# An antibody Fv against the anion-binding loop of an acylphosphatase

A site built from arginines, exposed loop backbone and a few nonpolar side chains poses a problem of compensation: polar groups that lose their water on binding need replacement partners. The target here, an acylphosphatase from Nitrososphaerota, presented such a site to an antibody Fv. All structures and binding changes described were computed predictions, not experimental observations.

Target sequence: MTNQRVRLFVTGRVQGVFFRQSLKAKSIQNNVFGWVKNLPDGRVECVLEGTGDNVSKLVKWAHVGPANSIVENVEIHDEEFNNEFSKFDVLY

Starting Fv: VH: QVQLVQSGAEVKKPGASVKVSCKAFGYLFLGHDIHWVRQAPGQGLEWVGWIIPNTGLTNYAQKFQGRVTMTRDTSISTAYMELSRLRSDDTAVYYCARTDPDTGALEIWGQGTMVTVSS VL: DIQMTQSPSSVSASVGDRVTIACRASESSSLYFNWYQQRPGKAPQLLIYAATNLQSGVPSRFSGSGSGTDFTLTINSLQPEDFATYYCQQPYKRVSTFGGGTKLEIK

Predicted complex (target, then binder):
């Protein structure tokens, strides 16, 4: 069982569709911690930390998004796991 | 300070087209969807469609498919709605509105643009 | 397309009255129900979002409730400025649908 950290940039109809709140709910459900925020250019950025299996579930979900979203691209950056987070925050 | 300012009233003949503009002020244009909503005299609100400023992706209500085109110019923070093959029942006030970045509720509305279609 | 049935289409009431306006959707997600107020000659204004949350600046006499496919807007102790038309709206399945509106008139 490996621990993993990723940074995602999500492009599409991803703001104003409850994307951040849905990602938070899904992350907590799967013991994935980190944060999510809206970027000024209309993308969503997040950092996900957890087991490799659980982080993979969230990455897969991010390609789909909530019901009103249209996800056109998910940019994935692997990062070093730091065990940095104990909660999941929506940043403003 | 945050506001949407629309172009002025238009009078058109049946069969013509109209293009309404909606200029955004005081906020980051790419971060909010723009919706277009119309209201015929004495009638209720009718959703026309939305545009995502960062990608240009659109979706239109079925009754307007094939007649409406929504575009934007991100360099001047302006959204546009063009409606073609106008008929008398297209006479309405056309509003643009931007969404709340979380919920998608239409939190800021333009002042409206009256489009009158008459022969 | 999602159908939104809003009732009543009009209501007459007096200052101080309590009014309830209903909206039913053929399909729904309760997190997406919004209510708007439109005064004569003005653009609509957001009143309630996500079924129950008051938009900033909206008086506490306004409240929203409901779940599933049935939602209500309640106005307690009507004030003169509350005489307007009210619309429910649902952005769902990549489209947006408005109810037919409820005109609230002074009795």
């Amino acid at each position: 069982m490996t621990n993993q950290r990723v940074r995602l940039f999500v492009t599409g109809r991803v703001q104003g569709v409850f994307f951040r709140q849905s990602l938070k709910a899904k992350s907590i459900q799967n013991n994935v911690f980190g944060w999510v925020k809206n970027l000024p250019d209309g993308r969503v950025e997040c950092v996900l930390e957890g087991t490799g299996d659980n982080v993979s579930k969230l990455v897969k979900w991010a390609h789909v998004g909530p019901a009103n979203s249209i996800v056109e691209n998910v940019e994935i950056h692997d990062e070093e796991f730091n065990n940095e987070f104990s909660k999941f925050d929506v940043l403003y | 300070q945050v506001q949407l300012v629309q172009s002025g009233a238009e009078v058109k003949k049946p069969g013509a087209s109209v293009k309404v503009s909606c200029k955004a002020f005081g906020y980051l244009f790419l971060g909010h969807d723009i919706h277009w909503v119309r209201q015929a005299p004495g009638q209720g609100l009718e959703w026309v469609g939305w545009i995502i400023p960062n990608t240009g992706l659109t979706n239109y209500a079925q009754k307007f498919q094939g007649r409406v085109t929504m575009t934007r110019d991100t360099s001047i923070s302006t959204a546009y709605m063009e409606l073609s093959r106008l008929r008398s029942d297209d006479t309405a006030v056309y509003y643009c509105a931007r969404t709340d970045p979380d919920t998608g509720a239409l939190e800021i509305w333009g002042q409206g643009t009256m489009v009158t279609v008459s022969s | 397309d999602i159908q939104m049935t809003q009732s009543p289409s009009s209501v007459s009431a007096s200052v101080g009255d309590r009014v309830t306006i209903a909206c039913r959707a053929s399909e729904s997600s309760s997190l997406y129900f919004n209510w708007y107020q439109q005064r004569p000659g003005k653009a609509p204004q957001l009143l309630i979002y996500a079924a129950t949350n008051l938009q900033s600046g909206v008086p506490s006499r306004f409240s929203g409730s409901g779940s599933g496919t049935d939602f209500t807007l309640t106005i307690n102790s009507l004030q003169p400025e509350d005489f307007a038309t009210y619309y429910c709206q649902q952005p769902y399945k990549r489209v947006s649908t408005f109810g037919g509106g409820t005109k609230l008139e002074i009795k």

Binder residues carry the prefix H: (heavy) or L: (light), and target residues carry none. Numbering is sequential along each chain. Each variant was made from, and compared with, the incumbent, the best design at that point.

## CDR-H3 and the neighbouring aromatic residues

The binder with L:Y92->A was predicted to underperform the starting design by a wide margin. This CDR-L3 tyrosine had only grazed N68, yet the alanine variant could not be placed reliably on the target. So marginal a contact did not explain the loss; the ring may have supported the shape of its own loop.

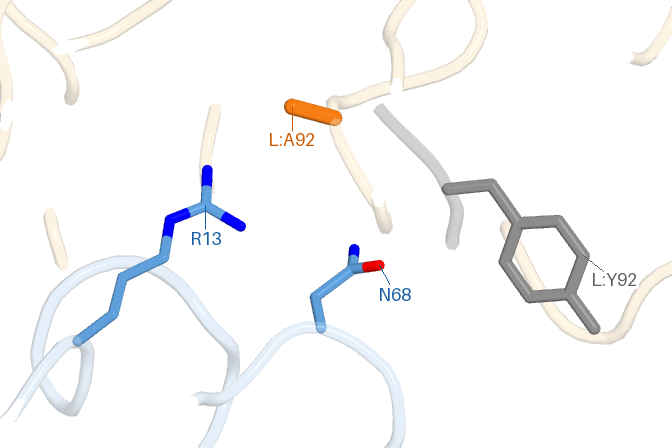
L:Y92->A overlaid on the earlier pose, with the old side chain in gray, the new one in orange and target residues R13 and N68 in blue. Only one of the repeated predictions is pictured each time, with dashes for its possible hydrogen bonds; a bond that most other predictions lack is treated as absent in the text.

For H:D100->R + H:D102->N, computed affinity worsened sharply. In CDR-H3, H:D100 had brushed G16, while H:D102 had formed a salt bridge with R20, a hydrogen bond to Q21 and a backbone hydrogen bond with F18. No dependable complex emerged. Removing two negative charges and adding a positive one probably suited this arginine-bearing site poorly, although the mutations were not separated.

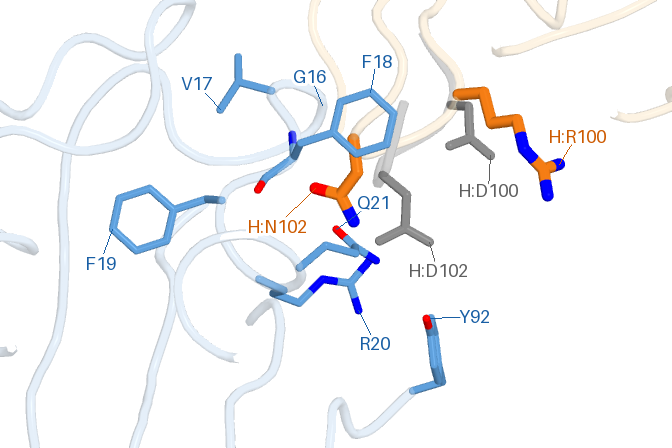
H:D100->R + H:D102->N overlaid on the earlier pose, near target G16, F18, R20 and Q21.

With H:W50->D + H:T103->Q introduced, predicted affinity fell. H:W50 in CDR-H2 had rested against R13 and I70, and H:T103 against F18. The new binding geometry was uncertain. Losing the broad indole surface or putting a longer polar group beside F18 could each have been responsible.

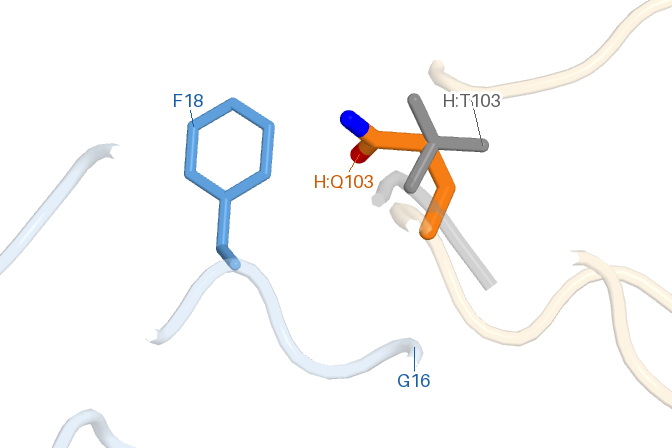
H:T103->Q with target G16 and F18.

According to the prediction, H:L28->Y + L:Y32->M made the binder worse at holding the target. H:L28 in CDR-H1 had lain against P40, and L:Y32 in CDR-L1 against F18. Flexible methionine may have been a poor substitute for an aromatic ring, but without a trustworthy pose or single mutations, the cause remained open.

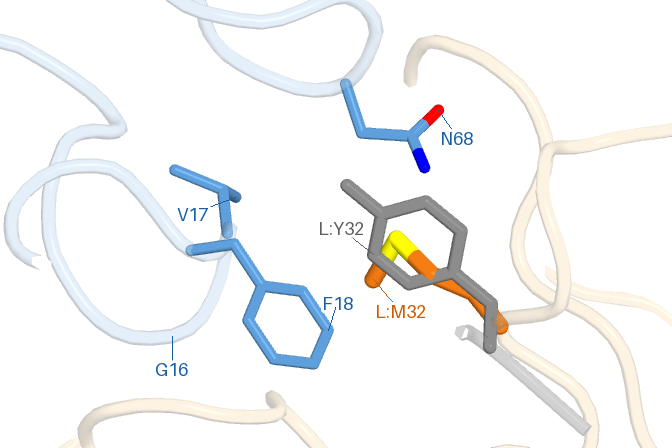
L:Y32->M with target V17, F18 and N68.

The H:D102->Q variant looked like a far worse binder than the incumbent in the model, which found no convincing placement for it. Glutamine can form hydrogen bonds, but it is neutral and longer than aspartate. This single mutation suggested that the charge facing R20, the short reach, or both were important.

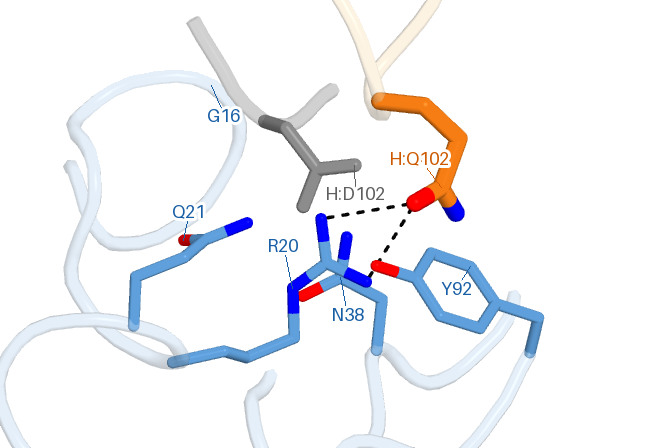
H:D102->Q with target R20, Q21 and N38.

The binder with H:G104->L was expected to fall far short of the incumbent. The glycine had shared a backbone hydrogen bond with G16, whereas the leucine variant had no well-defined pose. Such a close approach of main chains probably left no room for a bulky side chain.

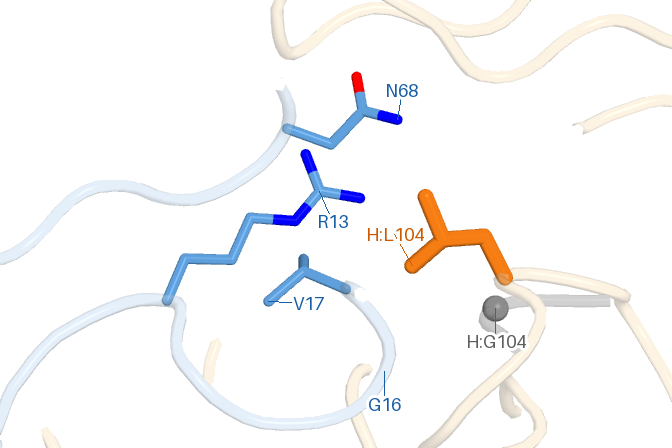
H:G104->L with target R13, G16, V17 and N68.

For H:P101->Q, predicted affinity improved, and this variant became the incumbent. Glutamine kept the proline's backbone hydrogen bonds with G16 and N38 and added one to R20, while H:D102 gained a hydrogen bond to target Y92. Removing the proline ring may have let CDR-H3 settle more favorably against the site.

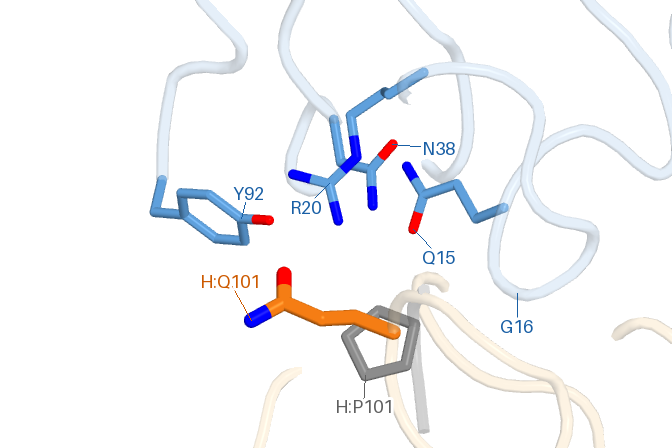
H:P101->Q with target G16, R20, N38 and Y92.

## CDR-H1 and CDR-H3 between the arginines

With H:D33->N + H:T103->G introduced, modelled affinity fell steeply. H:D33 in CDR-H1 had formed a salt bridge with R13, and H:T103 had touched F18. The variant's contacts could not be assigned with confidence. Lost charge pairing, lost packing and a more flexible loop were all plausible contributors.

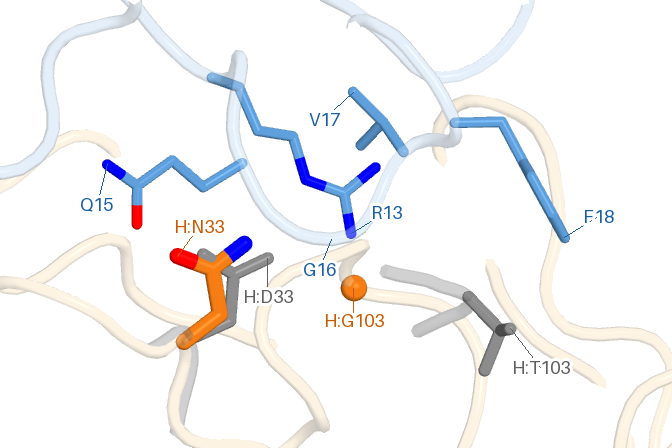
H:D33->N + H:T103->G overlaid on the earlier pose, near target R13, G16 and F18.

According to the prediction, H:G31->S + H:Q101->D left the binder much worse at holding the target. H:G31 had skimmed Q15, P40 and G42, and the H:Q101 backbone had bonded to G16, R20 and N38. No reliable pose resulted. Serine may have crowded the interface, or aspartate may have disturbed a loop already acidic on both sides of it.

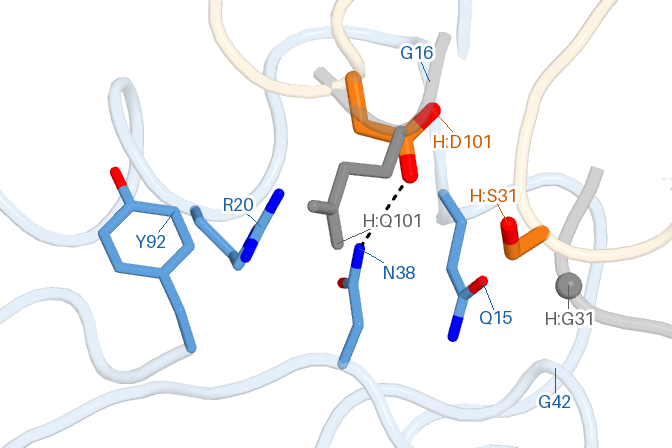
H:G31->S + H:Q101->D with target Q15, G16, R20, N38 and G42.

The H:D102->H variant looked like a far weaker binder in the computation. In the incumbent, the aspartate had paired with R20, hydrogen-bonded to target Y92 and joined backbones with V17 and F18. Histidine, bulkier and mostly neutral, left the complex unresolved, again suggesting a need for a small anion here.

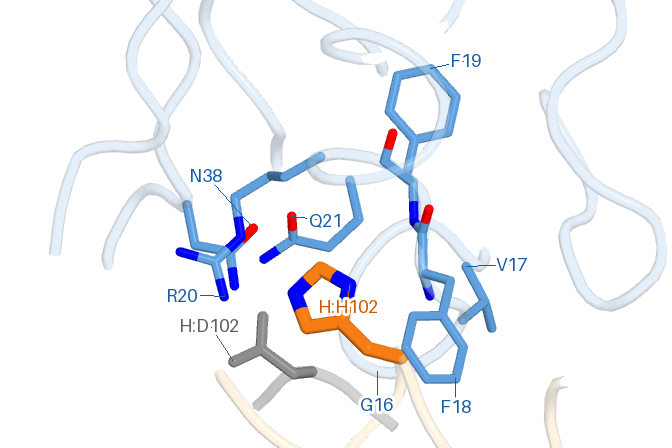
H:D102->H overlaid on the earlier pose, near target V17, F18, R20 and Q21.

The binder with H:H35->D was predicted to underperform the incumbent severely. The CDR-H1 histidine had made only glancing contact with R13, and the variant could not be positioned confidently. The contacts did not explain this result. Because this position usually lies near the junction of the variable domains, a partly buried charge may have been costly.

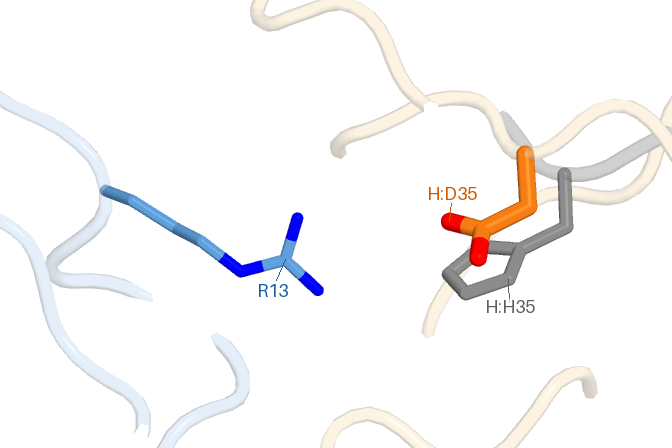
H:H35->D with target R13.

## The third loops of both chains

For L:P91->E, computed affinity improved greatly, and the mutation was carried forward. The CDR-L3 proline had offered a backbone hydrogen bond to N68. Glutamate retained it, pressed against N68 and formed a salt bridge with R13, while L:Y32 gained contact with V17. A carboxylate able to reach R13 was the likeliest source of the gain.

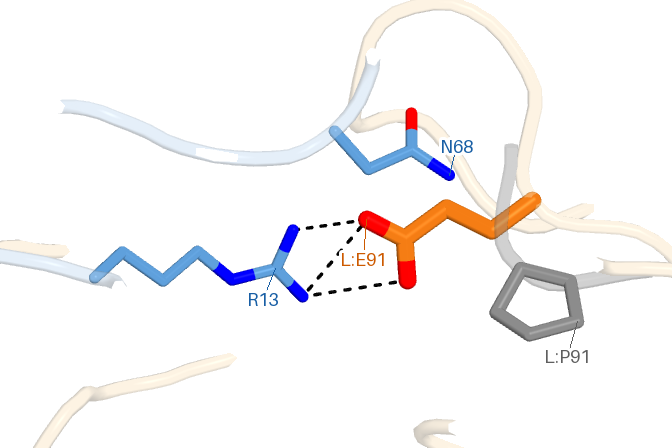
L:P91->E with target R13 and N68.

With H:Q101->W introduced, predicted affinity dropped. Tryptophan preserved the backbone bonds to G16 and N38, hydrogen-bonded to Q15 and lay against Q15 and N38. However, glutamine's contact with target Y92 disappeared, as did that of H:N54 with G42. The large ring may have shifted the fit at a cost that its new contacts did not repay.

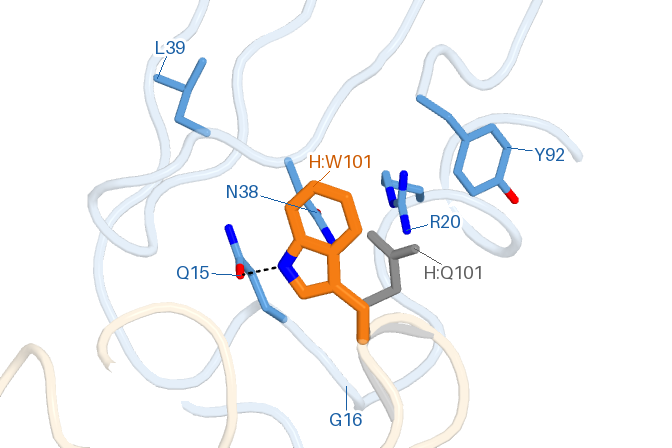
H:Q101->W with target Q15, G16, N38 and Y92.

## The CDR-H1 and CDR-H2 flank

According to the prediction, H:L28->S made the binder no better or worse at holding the target, so the incumbent stayed. Leucine's nonpolar contact with P40 gave way to a hydrogen bond to that residue's backbone, apparently an even exchange.

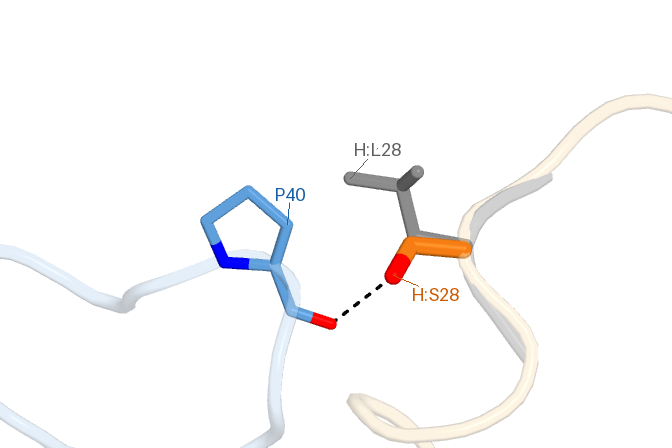
H:L28->S with target P40.

The H:L28->S + H:I52->T variant looked like a better binder in the model and replaced the incumbent. Serine both touched P40 and bonded to its backbone. In CDR-H2, threonine sat against R13 as isoleucine had, while H:T55 gained contact with G12 and E72, and H:L57 with G12. Since H:L28->S alone had been neutral, the benefit probably came from H:I52->T, by itself or in combination. The smaller side chain may have let the loop approach the target's strands.

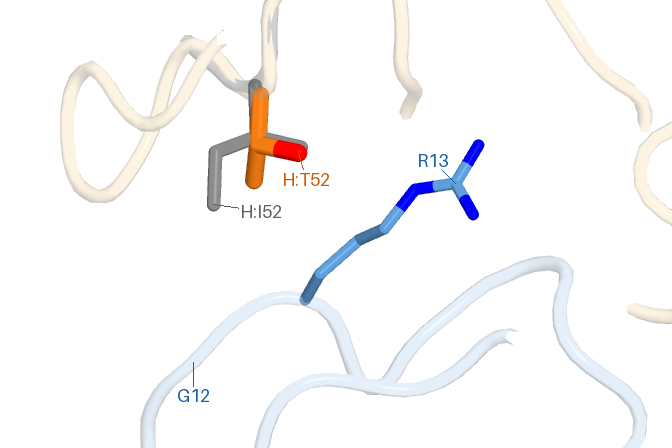
H:I52->T with target G12 and R13.

## The interface as a whole

The best design carried H:L28->S + H:I52->T + H:P101->Q + L:P91->E. It had a confidently modelled interface and was predicted to bind far better than the start.

Final Fv: VH: QVQLVQSGAEVKKPGASVKVSCKAFGYSFLGHDIHWVRQAPGQGLEWVGWITPNTGLTNYAQKFQGRVTMTRDTSISTAYMELSRLRSDDTAVYYCARTDQDTGALEIWGQGTMVTVSS VL: DIQMTQSPSSVSASVGDRVTIACRASESSSLYFNWYQQRPGKAPQLLIYAATNLQSGVPSRFSGSGSGTDFTLTINSLQPEDFATYYCQQEYKRVSTFGGGTKLEIK

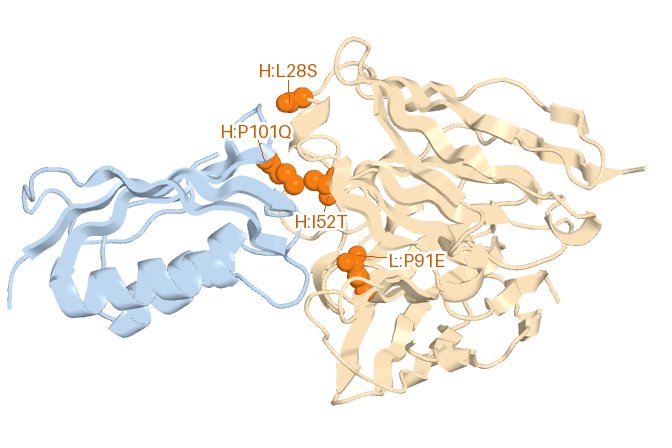
The final complex, with the target in pale blue, the binder in pale orange and the side chains that differ from the start as orange spheres.

The predictions favored carboxylates positioned to meet the target's arginines: H:D102 at R20, and L:E91 alongside H:D33 at R13. They also favored a CDR-H3 backbone lying close to G16, V17 and F18, with glycine at H:104 and glutamine, rather than proline or tryptophan, at H:101. Around this core, H:W50 and a compact H:T52 covered R13, while L:Y32 and H:T103 met F18, although these positions, like H:33, were changed only in pairs. H:28 accepted either leucine or serine.

The changes to avoid were neutral, larger residues at H:102, bulk at H:104 and removal of the L:Y92 ring. Aspartate at H:35 was also disfavored despite its proximity to R13, so added negative charge appeared useful only where the geometry allowed it to pair.